Q: A tryptophan stands out in the acidic tail of this target, immunity protein 8 of a polymorphic toxin system from Streptosporangiaceae. What does such a surface ask of a 66-residue minibinder?

The target is: MSSFRWPDLEDGHGVADPAHACELLEMYVGPQSEPGEERFQLTVCTPSALAERLHHHPVLIGRHWLFVPELRPAEVGRWLSDRIAVLEAATWSELAAKIGRIGEWEFEDWLGGPEE

The starting binder is: MEPIIKNDANIGGKKDLRVEAYALSDRTLLIRFTDEDGKVYSAQMKKMKYLTKKRGIAAVAYQFRR

Computed backbone of the complex, before any changes:
């Protein structure tokens, strides 16, 4: 129960140069027992694009990056689907936390409730 | 501060929820929602690169589902 969007590739359907790419990926994953999906965000990047980025940003914190030799969106989606499918947890919140080690979970560190 | 999302929603058995989102920082959103009785809820969540009205609705759903 997952779907993927590449919001910056929306009109092109493909990557101009798969060997030199760095793209935002949105994963939408939700509990099987309930409607709705939650968003997890990651950066999929080739080594050459990372090197270019480090020329402009000498330090990058590497949370929620996926490194590939060539950026092929269908293959990335398949790998992520397979990876998420083998995760096990007793609750959705626990499963989402595990997915959150891969992609940045929009509800990570949620602080919500009634205002008084 | 002006909200970057402003919606009305019906969710979790509540009607006419006013949903607003505000950027607290480059990494944090404040989601505020007010029910028909005037009770206010708020939450902080991750600010992703792209924000849509659906994410405000998703935040309300998450609050009442959990």
């Amino acid at each position: 129960m997952s779907s993927f969007r590449w919001p910056d590739l929306e009109d092109g359907h493909g990557v101009a140069d798969p060997a030199h790419a760095c793209e935002l990926l949105e994963m939408y994953v939700g509990p099987q027992s309930e409607p709705g999906e939650e968003r997890f965000q990651l950066t999929v990047c080739t080594p050459s694009a990372l090197a270019e980025r480090l020329h402009h940003h000498p330090v990058l914190i590497g949370r929620h990056w996926l490194f590939v030799p060539e950026l092929r969106p269908a293959e990335v989606g398949r790998w992520l689907s397979d990876r998420i499918a083998v995760l096990e947890a007793a609750t959705w919140s626990e499963l989402a936390a595990k997915i959150g080690r891969i992609g940045e979970w929009e509800f990570e560190d949620w602080l919500g409730g009634p205002e008084e | 501060m002006e909200p970057i999302i402003k919606n009305d929603a019906n969710i979790g058995g509540k009607k006419d929820l006013r949903v607003e989102a505000y950027a607290l920082s480059d990494r944090t959103l404040l989601i505020r929602f007010t029910d028909e009785d005037g009770k206010v809820y708020s939450a902080q969540m991750k600010k992703m690169k792209y924000l849509t009205k659906k994410r405000g609705i998703a935040a309300v759903a998450y609050q009442f589902r959990r």

A: A series of variants gives some clues. Every structure and change in binding described here is a computational prediction rather than an observation.

Q: What does glycine in place of Ala43, on the binder's fourth strand, do?

A: The starting design has no reliable placement on the target, so Ala43 has no assignable contacts. The change is computed to be unfavorable. The variant's placement is also uncertain, leaving no contacts to explain why.

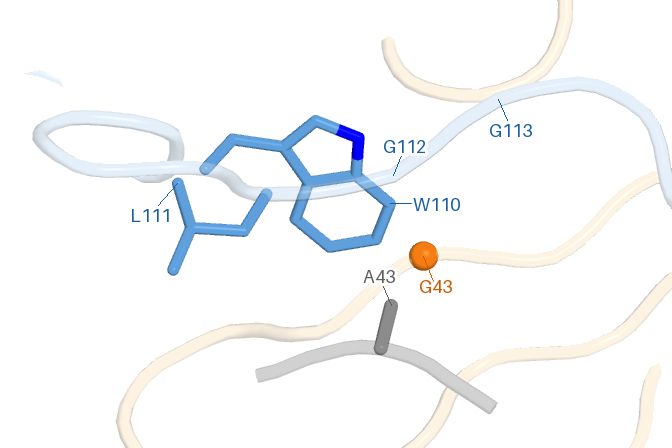
Glycine in place of Ala43 by target Trp110 to Gly113, with the old side chain gray, the new residue orange and the target blue. Here and below, any dashes link polar atoms that lie close in one sampled model; the text counts only contacts that most of the models share.

Q: And isoleucine in place of Ala43, with tyrosine in place of Ala59 on the helix?

A: Neither alanine has a known partner. The pair is computed to be unfavorable, so the start remains the running best. No clear pose emerges, and the two effects cannot be separated.

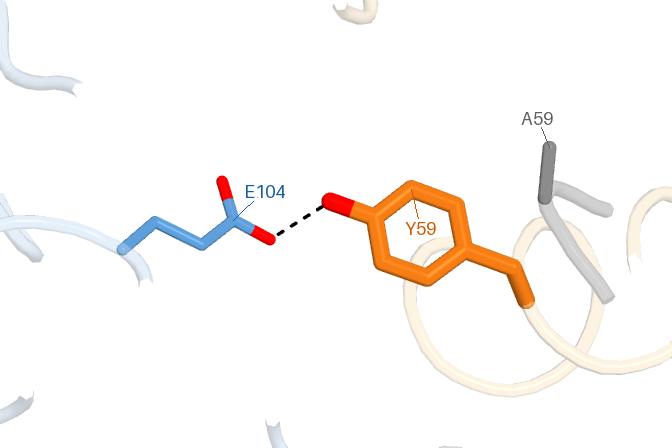
Tyrosine in place of Ala59 by target Glu104, with the old binder laid onto the new pose.

Q: How about phenylalanine in place of Leu51?

A: This loop leucine also has no assignable contacts. The change is computed to be strongly favorable and becomes the running best. The binder now takes a defined pose, though Phe51 only grazes target Arg39. So light a touch hardly explains the gain; the ring may instead steady the loop.

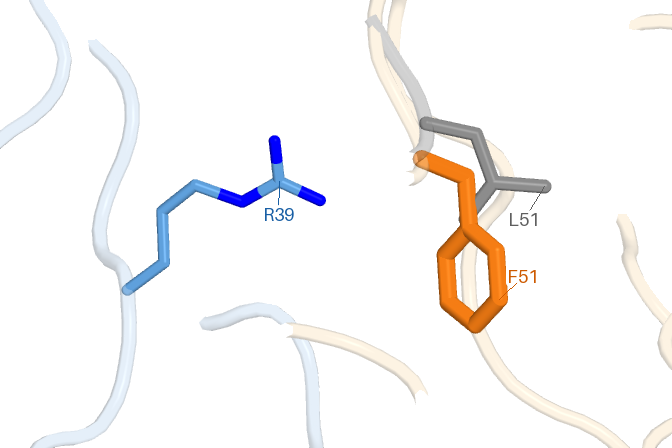
Phenylalanine in place of Leu51, with target Arg39.

Q: What about aspartate in place of Arg66, at the binder's C-terminus?

A: Arg66 makes no lasting contact with the target. The change is computed to be strongly unfavorable, and the pose becomes uncertain. An added negative charge may be repelled by this acidic target.

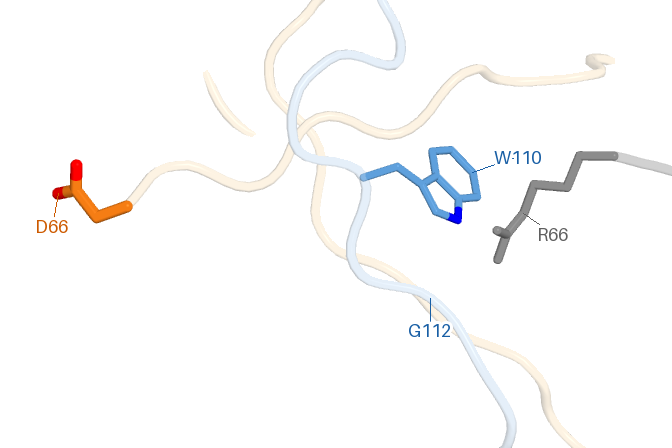
Aspartate in place of Arg66, laid onto the earlier pose, with target Trp110 and Gly112.

Q: On the fourth strand, what of phenylalanine in place of Tyr41 and methionine in place of Ser42?

A: Tyr41 rests on target Gly113 and Pro114. Ser42 pairs backbones with that glycine and hydrogen-bonds to target Glu115. Together the changes are computed to be strongly unfavorable, with no dependable pose. Each removes a hydroxyl, and losing serine's bond to Glu115 could matter, but neither change is isolated.

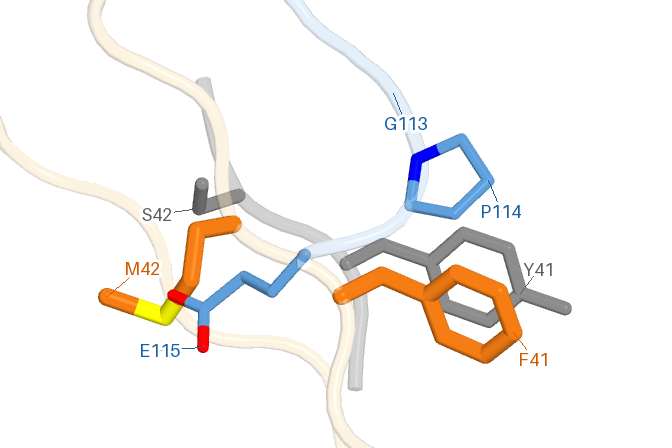
Phenylalanine in place of Tyr41 and methionine in place of Ser42, laid onto the earlier pose, with target Gly113 to Glu115.

Q: How does tryptophan in place of Tyr50 fare?

A: This loop tyrosine lies against target Pro7, Asp8 and Leu24, hydrogen-bonding to Asp8 and, through its backbone, to target Arg39. Tryptophan is computed to be strongly unfavorable. The binder loses its clear placement, perhaps because the larger ring fits poorly and lacks tyrosine's hydroxyl.

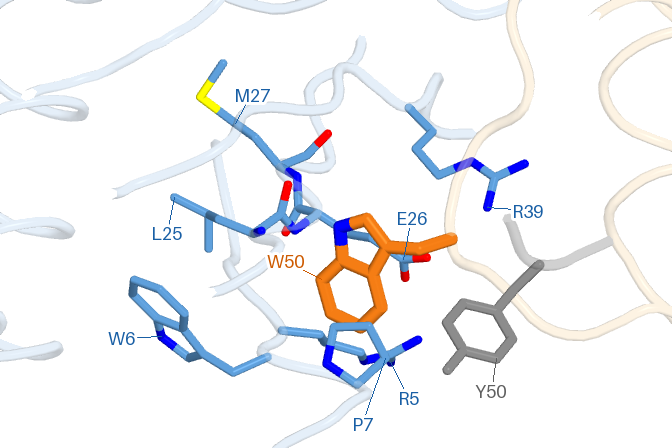
Tryptophan in place of Tyr50, laid onto the earlier pose, with target residues including Pro7, Glu26 and Arg39.

Q: What about histidine in place of both Ser42 and Ala43?

A: Ser42 bonds to target Gly113 and Glu115, while Ala43 sits against the tail's tryptophan, target Trp110. The variant is computed to be unfavorable. His42 keeps the backbone pairing but lacks the hydrogen bond to Glu115, and His43 bonds to Trp110 and the backbone of target Leu111.

Binder Ile31 and Ala59 gain packing, but binder Arg32 loses its salt bridge to Glu115, and Tyr41 and Lys46 part from target Gly113 and Glu108, respectively. The losses around Glu115 may outweigh the gains.

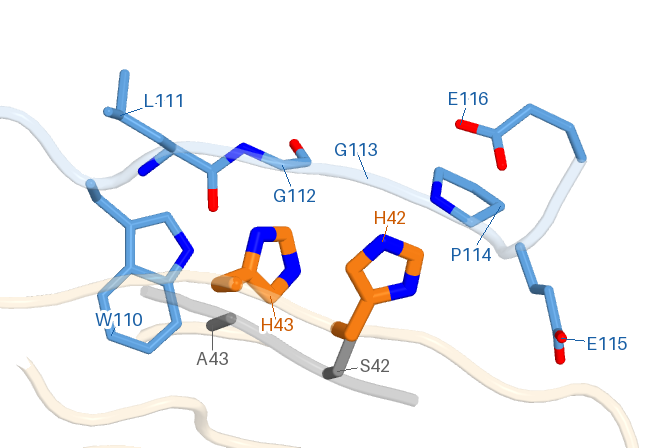
Histidine in place of Ser42 and Ala43, with target Trp110 to Glu116.

Q: In the loop, what of aspartate in place of Met48 and histidine in place of Lys49?

A: Met48 nestles among target Arg39, Gln41, Glu104 and Glu106. Lys49 touches target Leu24 and forms a salt bridge with target Asp8. This combination is computed to be strongly unfavorable and has no settled pose. A carboxylate beside two glutamates and a weakened salt bridge are both plausible causes.

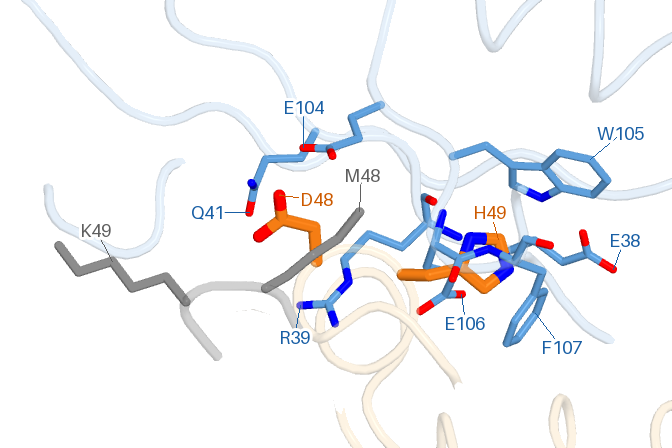
Aspartate in place of Met48 and histidine in place of Lys49, laid onto the earlier pose, near target Arg39, Gln41, Glu104 and Glu106.

Q: On the helix, how about glutamate in place of Lys54 and methionine in place of Ala59?

A: Lys54 has no persistent target partner, whereas Ala59 meets target Trp110. The result is computed to be strongly unfavorable, and the placement is unreliable. Methionine may crowd the tryptophan, though this pair alone cannot establish that.

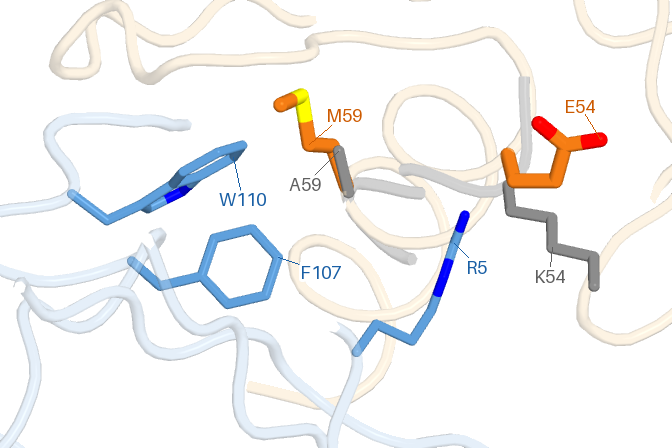
Glutamate in place of Lys54 and methionine in place of Ala59, with target Arg5, Phe107 and Trp110.

Q: And asparagine in place of Met48, by itself?

A: Met48 again lies among target Arg39, Gln41, Glu104 and Glu106. Replacing it is computed to be strongly unfavorable, leaving no trustworthy pose. Since asparagine is neutral, the position probably depends on methionine's long, flexible, nonpolar side chain.

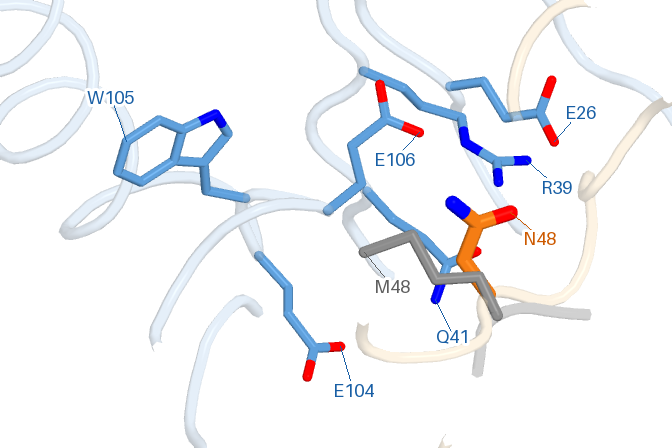
Asparagine in place of Met48, laid onto the earlier pose, near target Arg39, Gln41, Glu104 and Glu106.

Q: What happens with alanine in place of Lys46 and leucine in place of Tyr62?

A: Lys46, on the fourth strand, touches target Glu108 and forms a salt bridge with Glu104. Tyr62, on the helix, contacts target Trp105, Phe107 and Trp110. The two changes are computed to be strongly unfavorable, and the pose is unresolved. Lost charge pairing, reduced aromatic packing or both could be responsible.

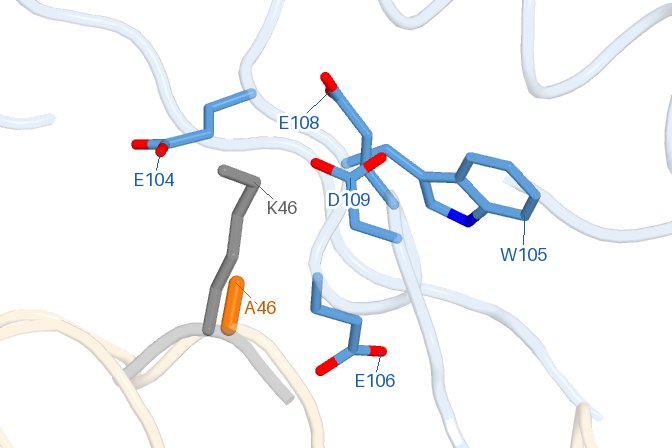
Alanine in place of Lys46, laid onto the earlier pose, near target Glu104, Glu106 and Glu108.

Q: What about proline in place of Arg66?

A: The arginine has no stable target contact. Proline is computed to be strongly unfavorable, with no well-defined placement. Contacts do not explain this, though proline might distort the end of the adjoining helix.

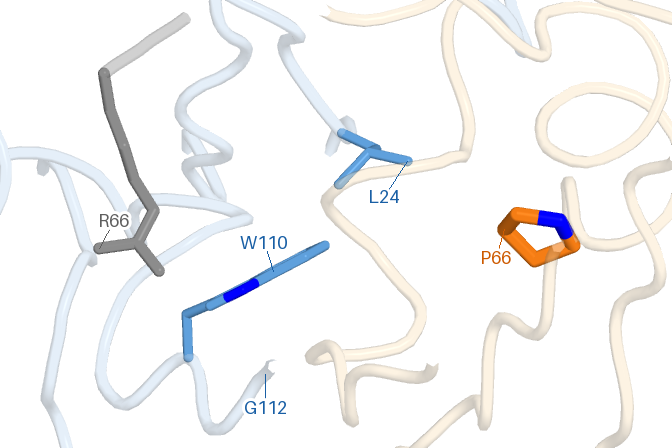
Proline in place of Arg66, laid onto the earlier pose, with target Leu24, Trp110 and Gly112.

Q: And glycine in place of Ala43 together with glutamine in place of Arg66?

A: Ala43 leans on target Trp110, and Arg66 has no regular partner. The pair is computed to be favorable, and both join Phe51 in the running best. Gly43 skims target Trp110 to Gly112, and Gln66 brushes target Ser93.

Binder Ile31 now reaches Trp110, and Lys46 trades its salt bridge with target Glu104 for packing and backbone pairing with Glu106. Binder Gln44 loses its backbone bond to target Leu111. The strand may be settling differently, but neither change earns the credit alone, and glycine by itself is computed to be unfavorable in the starting design.

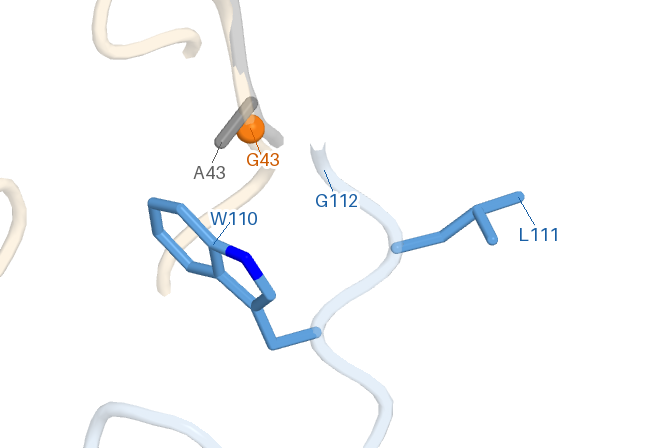
Glycine in place of Ala43, with target Trp110, Leu111 and Gly112.

Q: What does glutamate in place of the binder's own Asp8 do?

A: This first-strand residue has no sustained target contact. The change is computed to be strongly unfavorable. Glu8 has none either, yet binder Ser42 loses its hydrogen bond to target Glu115, Lys46 a salt bridge to target Asp109, and Arg55 its packing against target Tyr28. The effect seems indirect, possibly passing through the binder's fold.

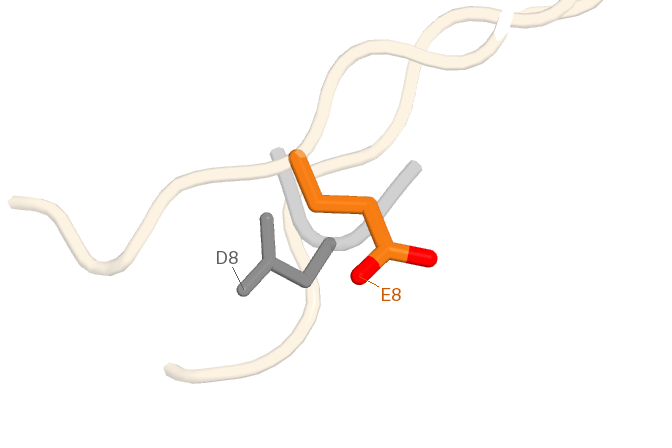
Glutamate in place of binder Asp8, with no target residue close enough to draw.

Q: How does glutamate in place of Lys54 fare alone?

A: Lys54 still has no steady target partner. The change is computed to be roughly neutral and is not kept. Glu54 finds no partner either, though binder Ala58 gains contact with target Phe107. This points to Met59 as the likelier problem in the earlier pair, although the background differs.

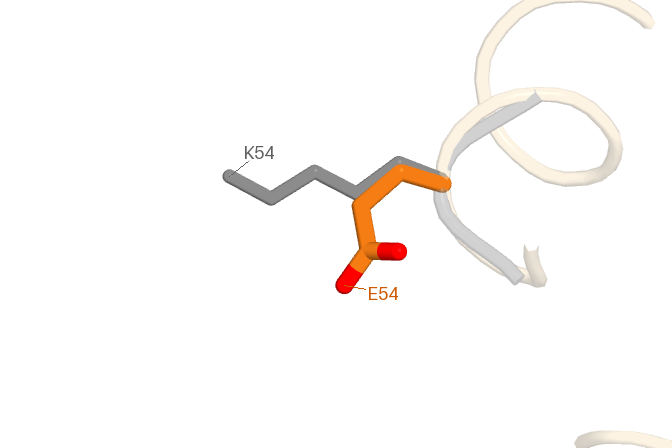
Glutamate in place of Lys54, with no target residue within drawing range.

Q: What of phenylalanine in place of Asn7, on the binder's first strand?

A: Asn7 does not consistently touch the target. Phenylalanine is computed to be favorable and enters the running best. It makes no lasting contact itself, while binder Ile31 and Lys39 lose their packing against target Trp110 and Pro114, respectively. The contacts leave the gain unexplained.

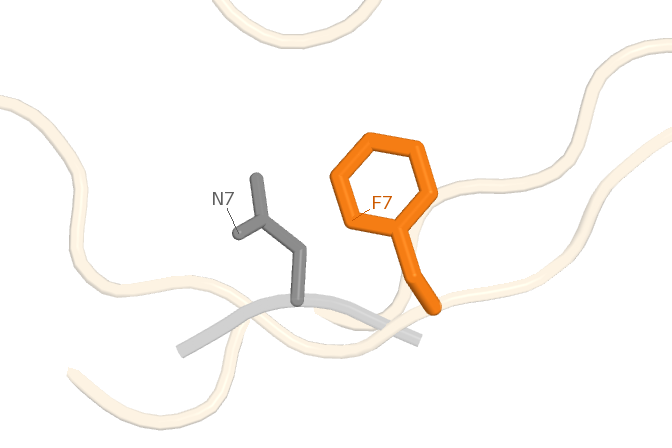
Phenylalanine in place of Asn7, with the old binder laid onto the new pose and no target residue near enough to draw.

Q: And arginine in place of Val40, with leucine in place of Phe64?

A: Val40, on the fourth strand, touches target Glu115 and pairs backbones with it. Phe64, on the helix, has no enduring target contact. This variant is computed to be favorable and becomes the running best. Arg40 keeps valine's contacts and adds a salt bridge to Glu115, while Leu64 stays unengaged.

Binder Ile31 regains target Trp110, but Arg27 and Lys46 lose salt bridges to target Glu104 and Asp109, and Tyr62 leaves target Glu38. The new charge pair is a plausible cause of the gain, though leucine's share is unknown.

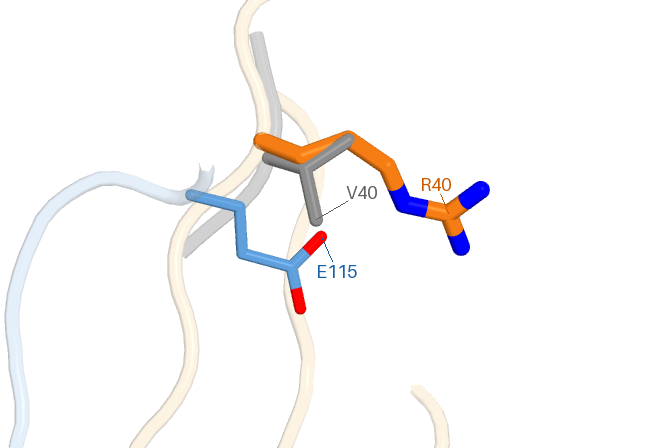
Arginine in place of Val40, with target Glu115.

Q: Which design is best overall?

A: The one carrying Phe7, Arg40, Gly43, Phe51, Leu64 and Gln66. Against the start it is computed to be strongly favorable, with a confidently predicted interface.

Its sequence is: MEPIIKFDANIGGKKDLRVEAYALSDRTLLIRFTDEDGKRYSGQMKKMKYFTKKRGIAAVAYQLRQ

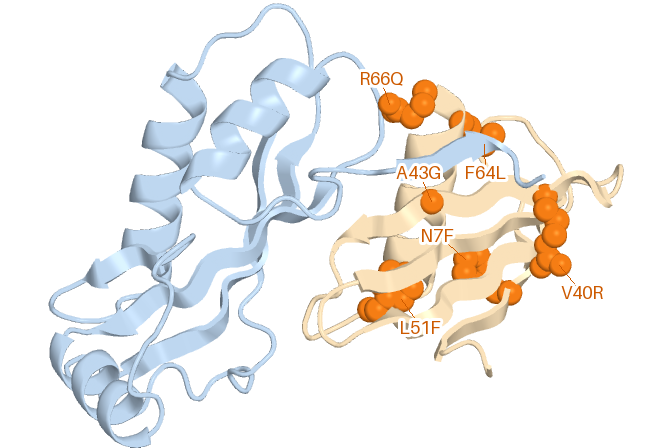
The whole final complex, with the target pale blue, the binder pale orange and side chains that differ from the start as orange spheres.

Q: What, then, does this target want from a binder?

A: The predictions favor a strand that pairs with the target's tail, with the backbones of binder residues 40, 42, 44 and 46 bonding to target Glu115, Gly113, Leu111 and Glu106. Basic and small polar side chains suit this acidic stretch: binder Arg32, Arg40 and Ser42 surround Glu115, and Lys46 lies by Glu106 and Glu108. Binder Tyr41 covers target Pro114.

Around target Trp110 and its aromatic neighbors, they favor packing from binder Ile31, Met45, a small Ala59 and an aromatic Tyr62, plus a hydrogen bond from Gln63. In the loop, they favor a long nonpolar Met48, Lys49 and Tyr50 facing target Asp8, and phenylalanine at 51. Binder Arg55 and Arg65 add salt bridges to target Glu106 and Glu38.

They disfavor short polar residues at binder position 48, tryptophan at 50 and probably bulk at 59. They also disfavor aspartate or proline at 66 and glutamate at 8, so even positions with little or no target contact need care.